# Mutating an antibody Fv against a DUF768 domain-containing protein

The target was a DUF768 domain-containing protein from an unclassified Bradyrhizobium.

Target (residues named without a prefix): MSERVIAFVEQWVTNNVHAGAPAEGEDIQAKSLAQQCRAEALAAGIPAAEIDDEFDDLTAFMSAQIQEANEREEGRS

Starting Fv (heavy chain H: and light chain L:, each numbered sequentially): VH: QVQLQQSGAELMKPGASVKISCKATGYTFNNYWMAWVKQRPGHGLEWIGEIFVASGETNYNEKFKGKATFTADTSSNTAYMQLSSLTSEDSAVYYCARESPTITGLAYWGQGTTLTVSS VL: DIQMTQTTSSLSASLGDRVTISCRASQDINILLNWYQQKPDGTVKLLIYYAKVLESGVPSRFSGSGSGTDYSLTISNLEQEDIATYFCQQTKSSPYTFGGGTKLEIK

Here is the predicted structure of the unmutated complex.
């Protein structure tokens, strides 16, 4: 159960969270990504509650993923 | 228990400005988005925008940019919406509503503030 | 902006009836849709999020369905306390627009 939730979210982040997000509106962007991830998980048969059990604050997680993507891109240049 | 208490009804003249307050109790004020919603008779509900209290980040409906300005005072746990250059089109009931942290939904609403703008 | 349309502005029904309220989006909102109940005194309550998930404390006679652009709220076994205006709201894209509302009355 938790293994499939983690795998889903990590794959979703890989496919949907990219470098280049401007600093303005980062809280809005992180909220939007978390919401989209929950909606797509539900469509795939994973209730939002299972994601929230595994990720205490999915929005904060998405914010960190945006930062990681930006840092990787900066390091490659 | 989460509670949003709004300021009382306002009667205003065209051209004036008004500031509506929304005092929050029963939760950690800083950690949530606060939304503002307009309701005119015959026009249903209009989403005005939202503010994330901790960062002060705002997200406005383009229709209300220049009309509405959101602020929050963390020392008093109070969110504010200022409406400027009032016209009769601004006559409505205005709600504050707190967004749920785990879903994008307005789970808790204030009681509403009636604004009447008349000449 | 995403337009939300509730074509039925007013609906009359009898106690015990099953009623369905429709909501259509101008573009795919991928189940990012909420339903709200506004009582005659102005009190607003979130009923459903993600198109079909009941908010805590909402009676099971409420249910939601739909995908893409077409969504609905169903109230089975209608009760007196269900007299209200029902609004849908999309949260796919800012501004998070509402439908025009459907007022439910008892005949």
């Amino acid at each position: 159960m938790s293994e499939r939730v983690i795998a889903f979210v990590e794959q979703w982040v890989t496919n949907n969270v990219h470098a280049g997000a401007p600093a303005e509106g980062e809280d809005i962007q992180a909220k939007s990504l978390a919401q989209q991830c929950r909606a797509e998980a539900l469509a795939a048969g994973i209730p939002a509650a299972e994601i929230d059990d595994e990720f205490d604050d999915l929005t904060a997680f998405m914010s960190a993923q945006i930062q990681e993507a930006n840092e990787r891109e900066e390091g490659r240049s | 228990q989460v509670q949003l208490q709004q300021s009382g009804a306002e009667l205003m003249k065209p051209g004036a400005s008004v500031k509506i307050s929304c005092k929050a109790t029963g939760y950690t004020f800083n950690n949530y988005w606060m939304a503002w919603v307009k309701q005119r008779p015959g026009h249903g509900l209009e989403w005005i925008g939202e503010i994330f209290v901790a960062s002060g980040e705002t997200n406005y409906n383009e229709k209300f940019k220049g009309k509405a300005t959101f602020t929050a005072d963390t020392s008093s746990n109070t969110a504010y919406m200022q409406l400027s250059s009032l016209t009769s089109e601004d006559s409505a009931v205005y709600y504050c509503a707190r967004e749920s942290p785990t879903i994008t939904g307005l789970a808790y609403w204030g009681q509403g503030t009636t604004l009447t703008v008349s000449s | 902006d995403i337009q939300m349309t509730q074509t039925t502005s007013s609906l009359s029904a009898s106690l015990g009836d099953r009623v369905t309220i429709s909501c259509r989006a101008s573009q795919d909102i991928n189940i990012l849709l909420n339903w709200y109940q506004q009582k005659p005194d102005g009190t607003v309550k979130l009923l459903i999020y993600y198109a079909k998930v009941l908010e805590s404390g909402v009676p099971s006679r409420f249910s939601g369905s739909g995908s893409g652009t077409d969504y609905s709220l169903t109230i089975s076994n209608l009760e007196q306390e269900d007299i209200a205006t029902y609004f849908c709201q999309q949260t796919k894209s800012s501004p998070y627009t509402f439908g025009g509302g459907t007022k439910l009355e008892i005949k």

All structures and binding outcomes here were computed, and none was tested by experiment.

## Step 1: H:E57→L/L:I31→V

With H:E57→L/L:I31→V in place, the target was predicted to be engaged worse than by the running best, then the starting design. In CDR-H2, H:E57 had hydrogen-bonded to the backbone of G25, D27 and I28, despite lying near the like charge of D27. Leucine still touched D27 and I28 but could not make these bonds, and the neighbouring H:S55 lost its bond to D27. In CDR-L1, the shorter valine only grazed A39, on which L:I31 had rested. The lost polar contacts may have outweighed any relief of repulsion.

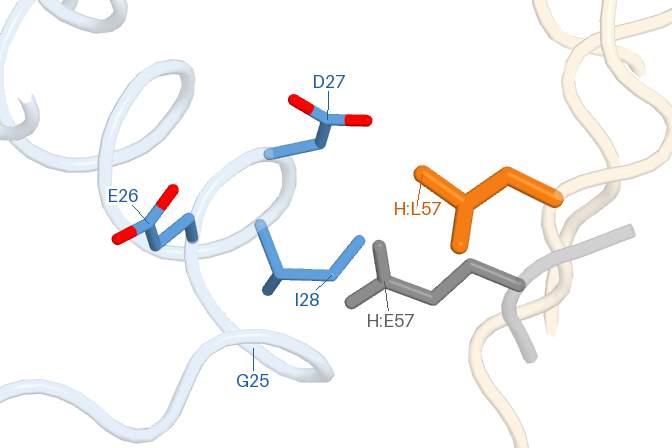
H:E57→L near target G25, D27 and I28, with the old side chain gray, the new one orange and target residues blue. Throughout, dashed lines are the polar contacts of just the one model drawn; only those that persist from model to model count as bonds in the text.

## Step 2: H:T104→I/L:L32→R

What H:T104→I/L:L32→R did to predicted binding, relative to the running best, was reduce it sharply. H:T104, in CDR-H3, had hydrogen-bonded to Q35, while L:L32, in CDR-L1, lay against Q35, Q36 and A39. The variant could not be placed reliably. Removing a hydroxyl and adding a long, charged side chain may have spoiled the fit around Q35.

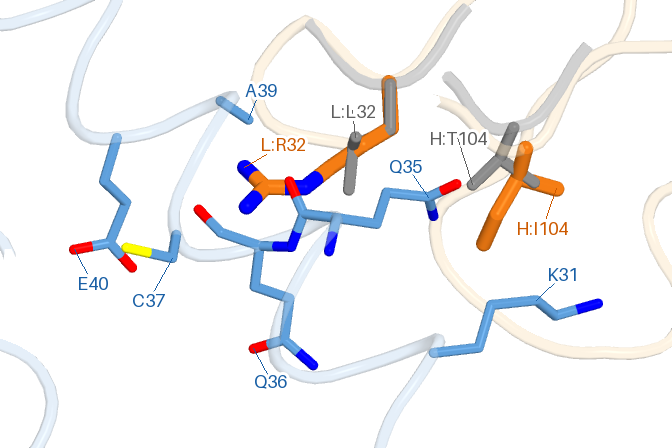
L:L32→R and H:T104→I laid onto the earlier pose, near target Q35, Q36 and A39.

## Step 3: H:T104→Q/L:I31→Y/L:K52→L/L:Y96→Q

The predicted verdict on H:T104→Q/L:I31→Y/L:K52→L/L:Y96→Q was greatly reduced binding. The original residues had, respectively, bonded to Q35, covered A39, leaned on L42 and brushed K31. Glutamine and tyrosine added bulk beside the Q35–A39 stretch of helix, but with no dependable pose the cause remained open.

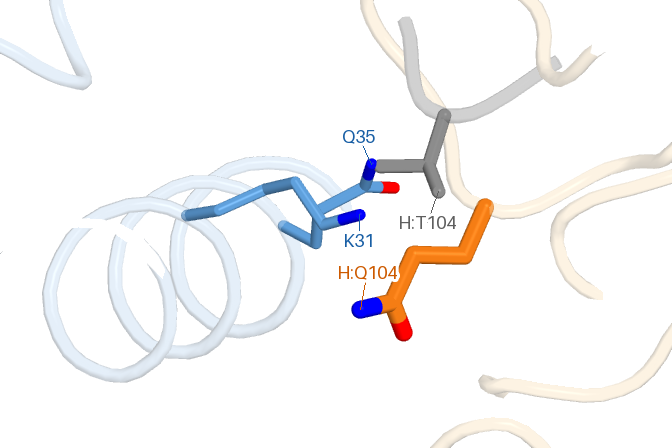
H:T104→Q beside target K31 and Q35.

## Step 4: L:Y50→N/L:T91→V

With L:Y50→N/L:T91→V, modelled binding came out weaker than for the running best. L:Y50, in CDR-L2, had lain against R38 and L42, and L:T91, in CDR-L3, had bonded to Q35 through backbone and side chain. The new pose was uncertain, although asparagine lacks tyrosine's broad ring and valine lacks threonine's hydroxyl.

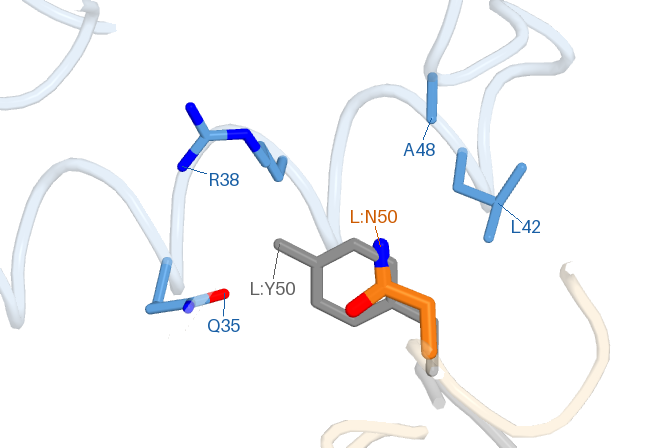
L:Y50→N near target Q35, R38, L42 and A48.

## Step 5: H:W33→F/H:F52→Y/H:E99→D/H:T102→Q

The H:W33→F/H:F52→Y/H:E99→D/H:T102→Q variant was predicted to be about level with the running best in binding. In CDR-H1, H:F33 covered D27, I28 and K31 as tryptophan had, and in CDR-H3, H:D99 preserved the salt bridge to K31. H:Y52 made fuller contact with D27, while H:Q102 kept the backbone bond to R38 and also rested against it. L:T91 lost its backbone bond to Q35. These largely conservative mutations were not retained.

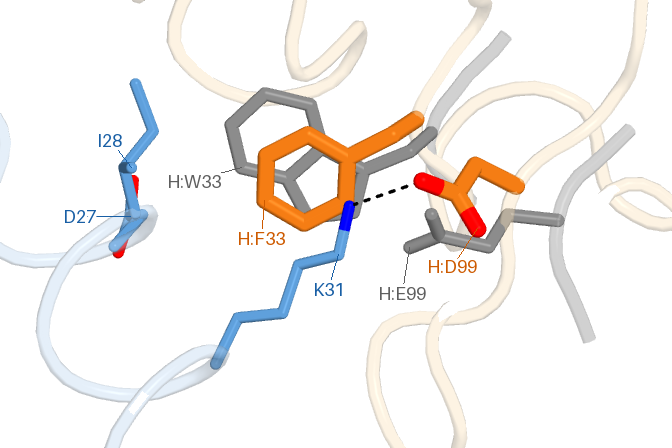
H:W33→F and H:E99→D beside target D27, I28 and K31.

## Step 6: H:F29→K/H:T102→R/H:I103→G/H:T104→G

With H:F29→K/H:T102→R/H:I103→G/H:T104→G in place, the target was predicted to be engaged better than by the running best. H:R102 kept the backbone bond to R38 and reached the target's D52, forming a salt bridge. H:G104 gave up the hydrogen bond to Q35, and neither H:29 nor H:103 had a lasting contact before or after.

Elsewhere, H:F52 settled onto D27 and L:V53 onto L42, while the L:L32–A39 and L:K52–L42 contacts and the L:T91 backbone bond to Q35 disappeared. The glycines may have let CDR-H3 adjust to the surface, though no contribution was isolated. This variant became the running best.

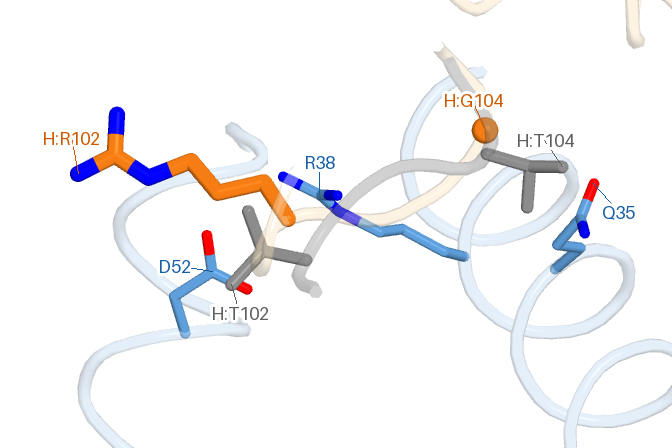
H:T102→R and H:T104→G near target Q35, R38 and D52.

## Step 7: H:F52→Y/H:P101→I

What H:F52→Y/H:P101→I did to computed binding was improve it. H:Y52 lay against D27 as phenylalanine had. H:I101 reached the target loop at D57, whereas proline had made no persistent contact. The added surface, or release from proline's backbone constraint, could have helped, as could the tyrosine. Both mutations were carried forward.

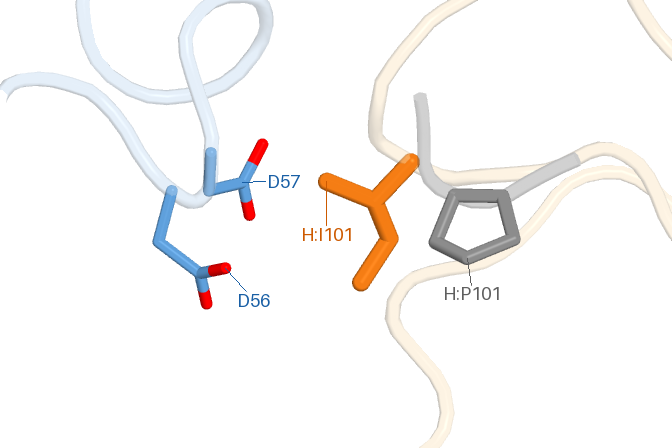
H:P101→I beside target D56 and D57.

## Step 8: H:E50→D/H:Y52→N/L:V53→I/L:Y96→R

The predicted verdict on H:E50→D/H:Y52→N/L:V53→I/L:Y96→R was much weaker binding than for the running best. H:E50 had formed a salt bridge with K31, H:Y52 had covered D27, L:V53 had touched L42 and A48, and L:Y96 had skimmed I28 and K31. No trustworthy pose emerged. Shortening an acid and introducing a positive charge might both have disturbed the pairing with K31.

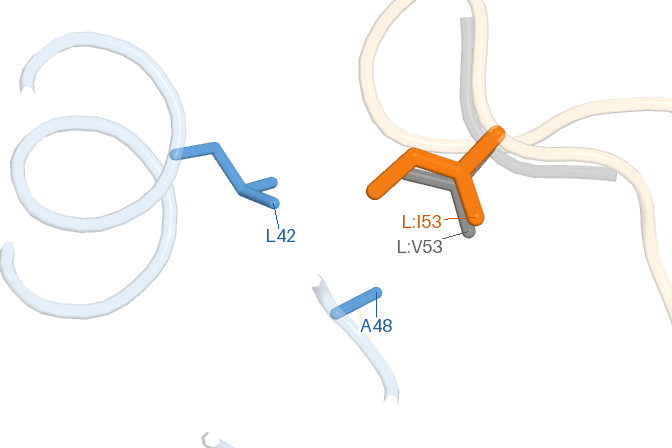
L:V53→I laid onto the earlier pose, near target L42 and A48.

## Step 9: H:S55→N/H:R102→Y

With H:S55→N/H:R102→Y, predicted binding came out far weaker than for the running best. H:N55 preserved the hydrogen bond to D27. H:Y102 still met D52 and bonded to R38 through its backbone, but lacked the salt bridges that arginine by then made with D52 and D56. The H:E57 bond to I28 also vanished, as did the H:I101–D57 and L:Y50–Q35 contacts. Such scattered losses suggested that the rigid ring or the larger H:55 side chain had shifted the fit.

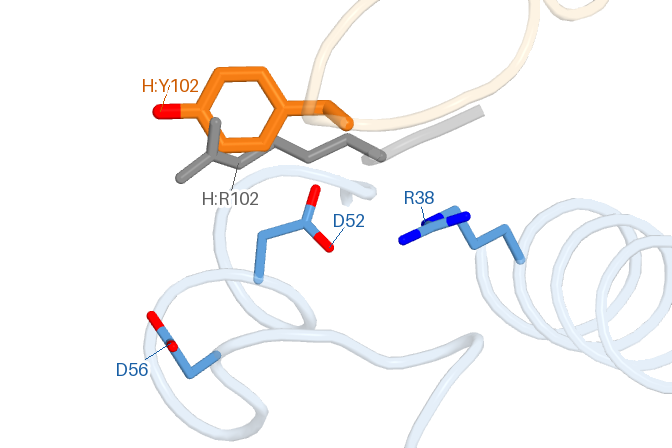
H:R102→Y among target R38, D52 and D56.

## Step 10: H:W33→F/H:Y52→D/H:E99→D/L:K52→I

The H:W33→F/H:Y52→D/H:E99→D/L:K52→I variant was essentially no different from the running best in modelled binding. H:F33 kept the tryptophan's contacts and added T59. H:D52 touched D27 but brought like charges together, H:D99 no longer held K31, and L:I52 lost a marginal contact with L42. H:I101 left D57 and H:R102 lost its salt bridge to D56. In possible compensation, H:K29 paired with D56 and H:E50 met I28. The running best was kept.

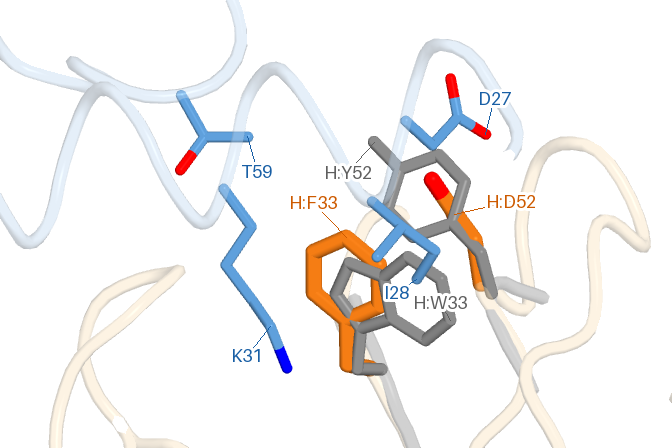
H:W33→F and H:Y52→D near target D27, I28, K31 and T59.

## Step 11: H:I101→V/H:G104→D

With H:I101→V/H:G104→D in place, the target was predicted to be engaged worse than by the running best. The shorter H:V101 lost D57. H:D104 gained a salt bridge to R38, where glycine had only brushed Q35, but L:Y50 and L:T91 lost their hold on Q35, and L:V53 left A48. A side chain at H:104 may have displaced the light chain at a cost the new ion pair did not repay.

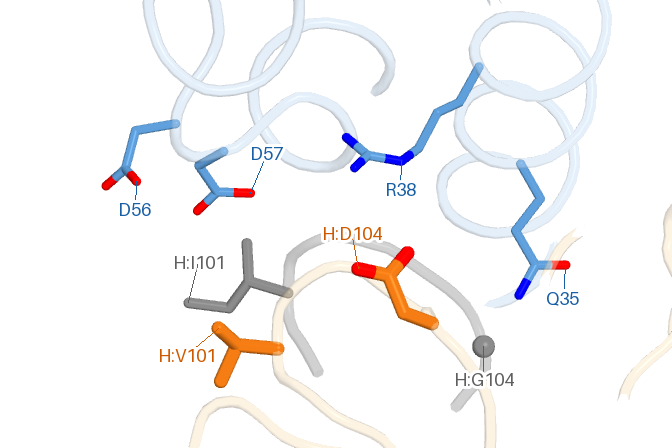
H:I101→V and H:G104→D near target Q35, R38, D56 and D57.

## Step 12: H:I101→F/H:G104→R

What H:I101→F/H:G104→R did to predicted binding was reduce it severely. Both mutations enlarged CDR-H3, at residues that had faced D57 and Q35, and the variant had no reliable placement. Crowding was a plausible cause, as was an arginine brought near the positive K31 and R38.

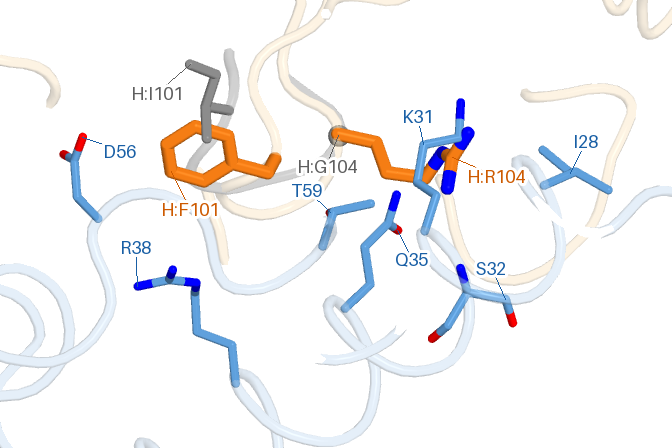
H:I101→F and H:G104→R laid onto the earlier pose, near target K31, Q35, R38 and D56.

## Step 13: H:W33→F/H:R102→Q

The computed verdict on H:W33→F/H:R102→Q was essentially unchanged binding, and the running best stood. H:F33 again covered D27, I28 and K31, and H:E50 gained contact with I28. H:Q102 retained the backbone bond to R38 and the contact with D52, without any salt bridge. A flexible polar side chain thus seemed sufficient here, making lost charge alone an unlikely explanation for step 9.

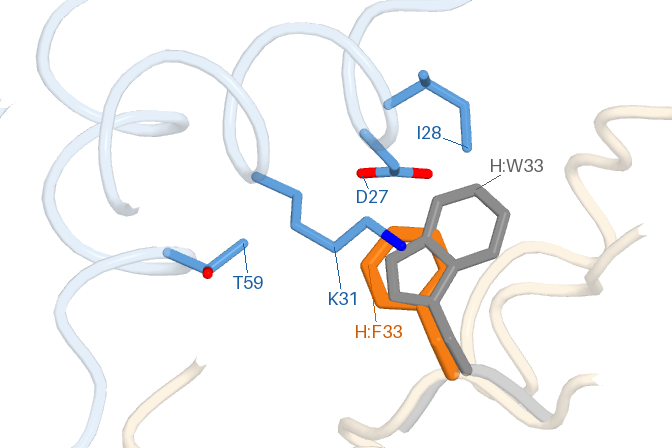
H:W33→F beside target D27, I28, K31 and T59.

## Step 14: H:Y52→I/H:N59→V/L:L32→V/L:Y96→I

With H:Y52→I/H:N59→V/L:L32→V/L:Y96→I, modelled binding came out far weaker than for the running best. H:Y52 had rested on D27 and L:L32 on Q35 and A39, while H:N59 and L:Y96 lay at the margin of I28. The replacements were all β-branched and hydrophobic, and may have fitted these partly polar surfaces poorly, but the pose was too uncertain to tell.

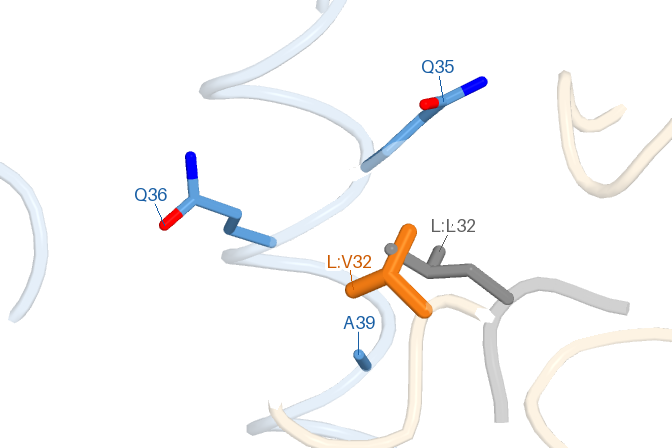
L:L32→V beside target Q35, Q36 and A39.

## Step 15: H:R102→K/L:Y49→G

The H:R102→K/L:Y49→G variant was predicted to be a stronger binder than the running best, and replaced it. H:K102 stayed against D52 and hydrogen-bonded to the backbone of D56, giving up arginine's salt bridges and the backbone bond to R38. Glycine at framework position L:49 removed a ring that had only grazed D52, and L:T91 lost its hydrogen bond to Q35. These contacts did not explain the gain, although removing the ring may have made room near D52.

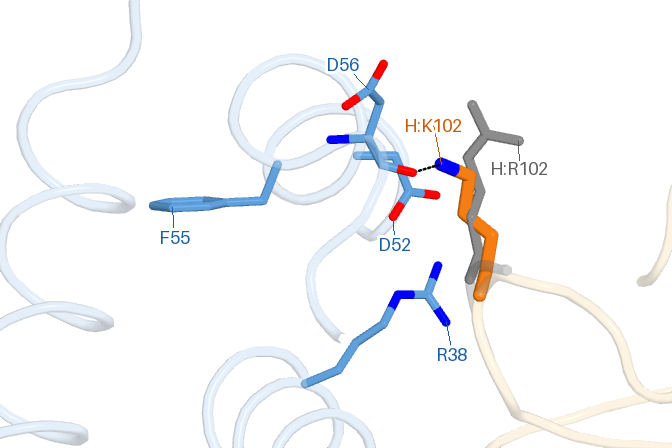
H:R102→K among target R38, D52, F55 and D56.

## Step 16: H:Y52→E/L:T91→G

With H:Y52→E/L:T91→G in place, the target was predicted to be engaged worse than by the running best. H:E52 still touched D27 but set a negative charge beside it, and H:S55 lost its bond to that residue. L:G91, like the threonine, made only slight contact with Q35. Since aspartate at H:52 had been tolerated in step 10, repulsion alone was an incomplete explanation.

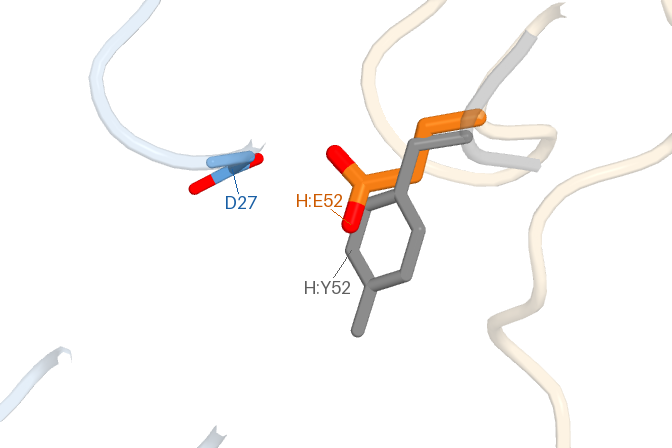
H:Y52→E beside target D27.

## Step 17: H:Y52→K/L:Y50→H

What H:Y52→K/L:Y50→H did to predicted binding, relative to the running best, was reduce it greatly. H:K52 exchanged the ring's contact with D27 for a salt bridge. L:H50 kept tyrosine's contacts with Q35, R38, A39 and L42 and added hydrogen bonds to Q35 and R38. These apparently favourable contacts did not account for the decline; the new polar groups may have been costly to remove from water.

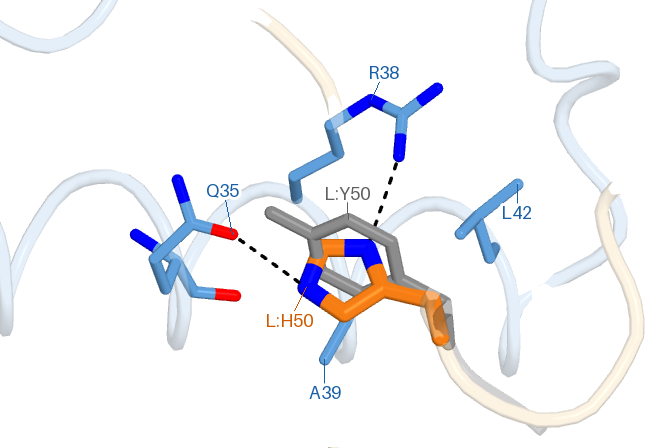
L:Y50→H beside target Q35, R38, A39 and L42.

## The resulting design and the target's preferences

The best design overall came from step 15 and carried H:F29→K/H:F52→Y/H:P101→I/H:T102→K/H:I103→G/H:T104→G/L:Y49→G. Its modelled interface was confident, and it was predicted to bind far better than the starting design.

Resulting Fv: VH: QVQLQQSGAELMKPGASVKISCKATGYTKNNYWMAWVKQRPGHGLEWIGEIYVASGETNYNEKFKGKATFTADTSSNTAYMQLSSLTSEDSAVYYCARESIKGGGLAYWGQGTTLTVSS VL: DIQMTQTTSSLSASLGDRVTISCRASQDINILLNWYQQKPDGTVKLLIGYAKVLESGVPSRFSGSGSGTDYSLTISNLEQEDIATYFCQQTKSSPYTFGGGTKLEIK

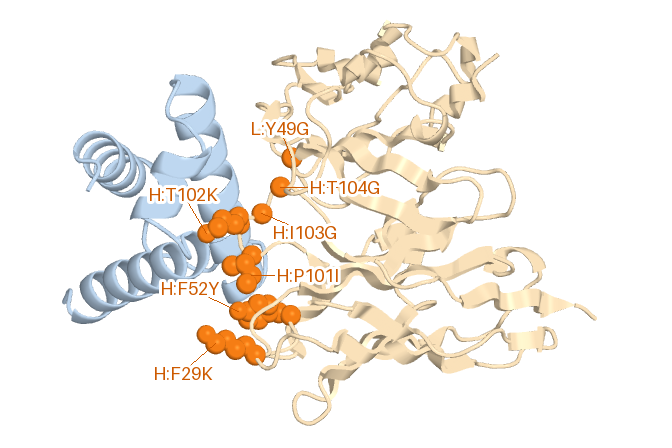
The whole final complex, with the target pale blue, the binder pale orange and side chains that differ from the start as orange spheres.

Because every step combined mutations, preferences at individual positions remained inferences. Around the target's G25–K31 segment, the predictions favoured an aromatic at H:33, either tryptophan or phenylalanine, and glutamates at H:50 and H:99 to pair with K31. They also favoured hydrogen bonding from H:S55 to D27 and from H:E57 to the target backbone, with H:Y52 resting on D27 and H:N59 on I28.

Along Q35–L42 and at A48, the preferred partners were the hydrophobic L:I31, L:L32 and L:V53 and the broad ring of L:Y50. Near D52 and D56, the predictions favoured a long, flexible polar residue at H:102, with lysine alongside L:G49 the best combination found. The rest of that loop fared best with isoleucine at H:101 and glycines at H:103 and H:104.

The predictions argued against a ring at H:102, bulk or charge at H:104, a hydrophobic residue at H:57, and replacement of L:L32, L:Y50 or L:Y96, all of which appeared only in variants that fared worse. They gave little support to adding salt bridges for their own sake, and appeared instead to favour preserving the fit across both antibody chains.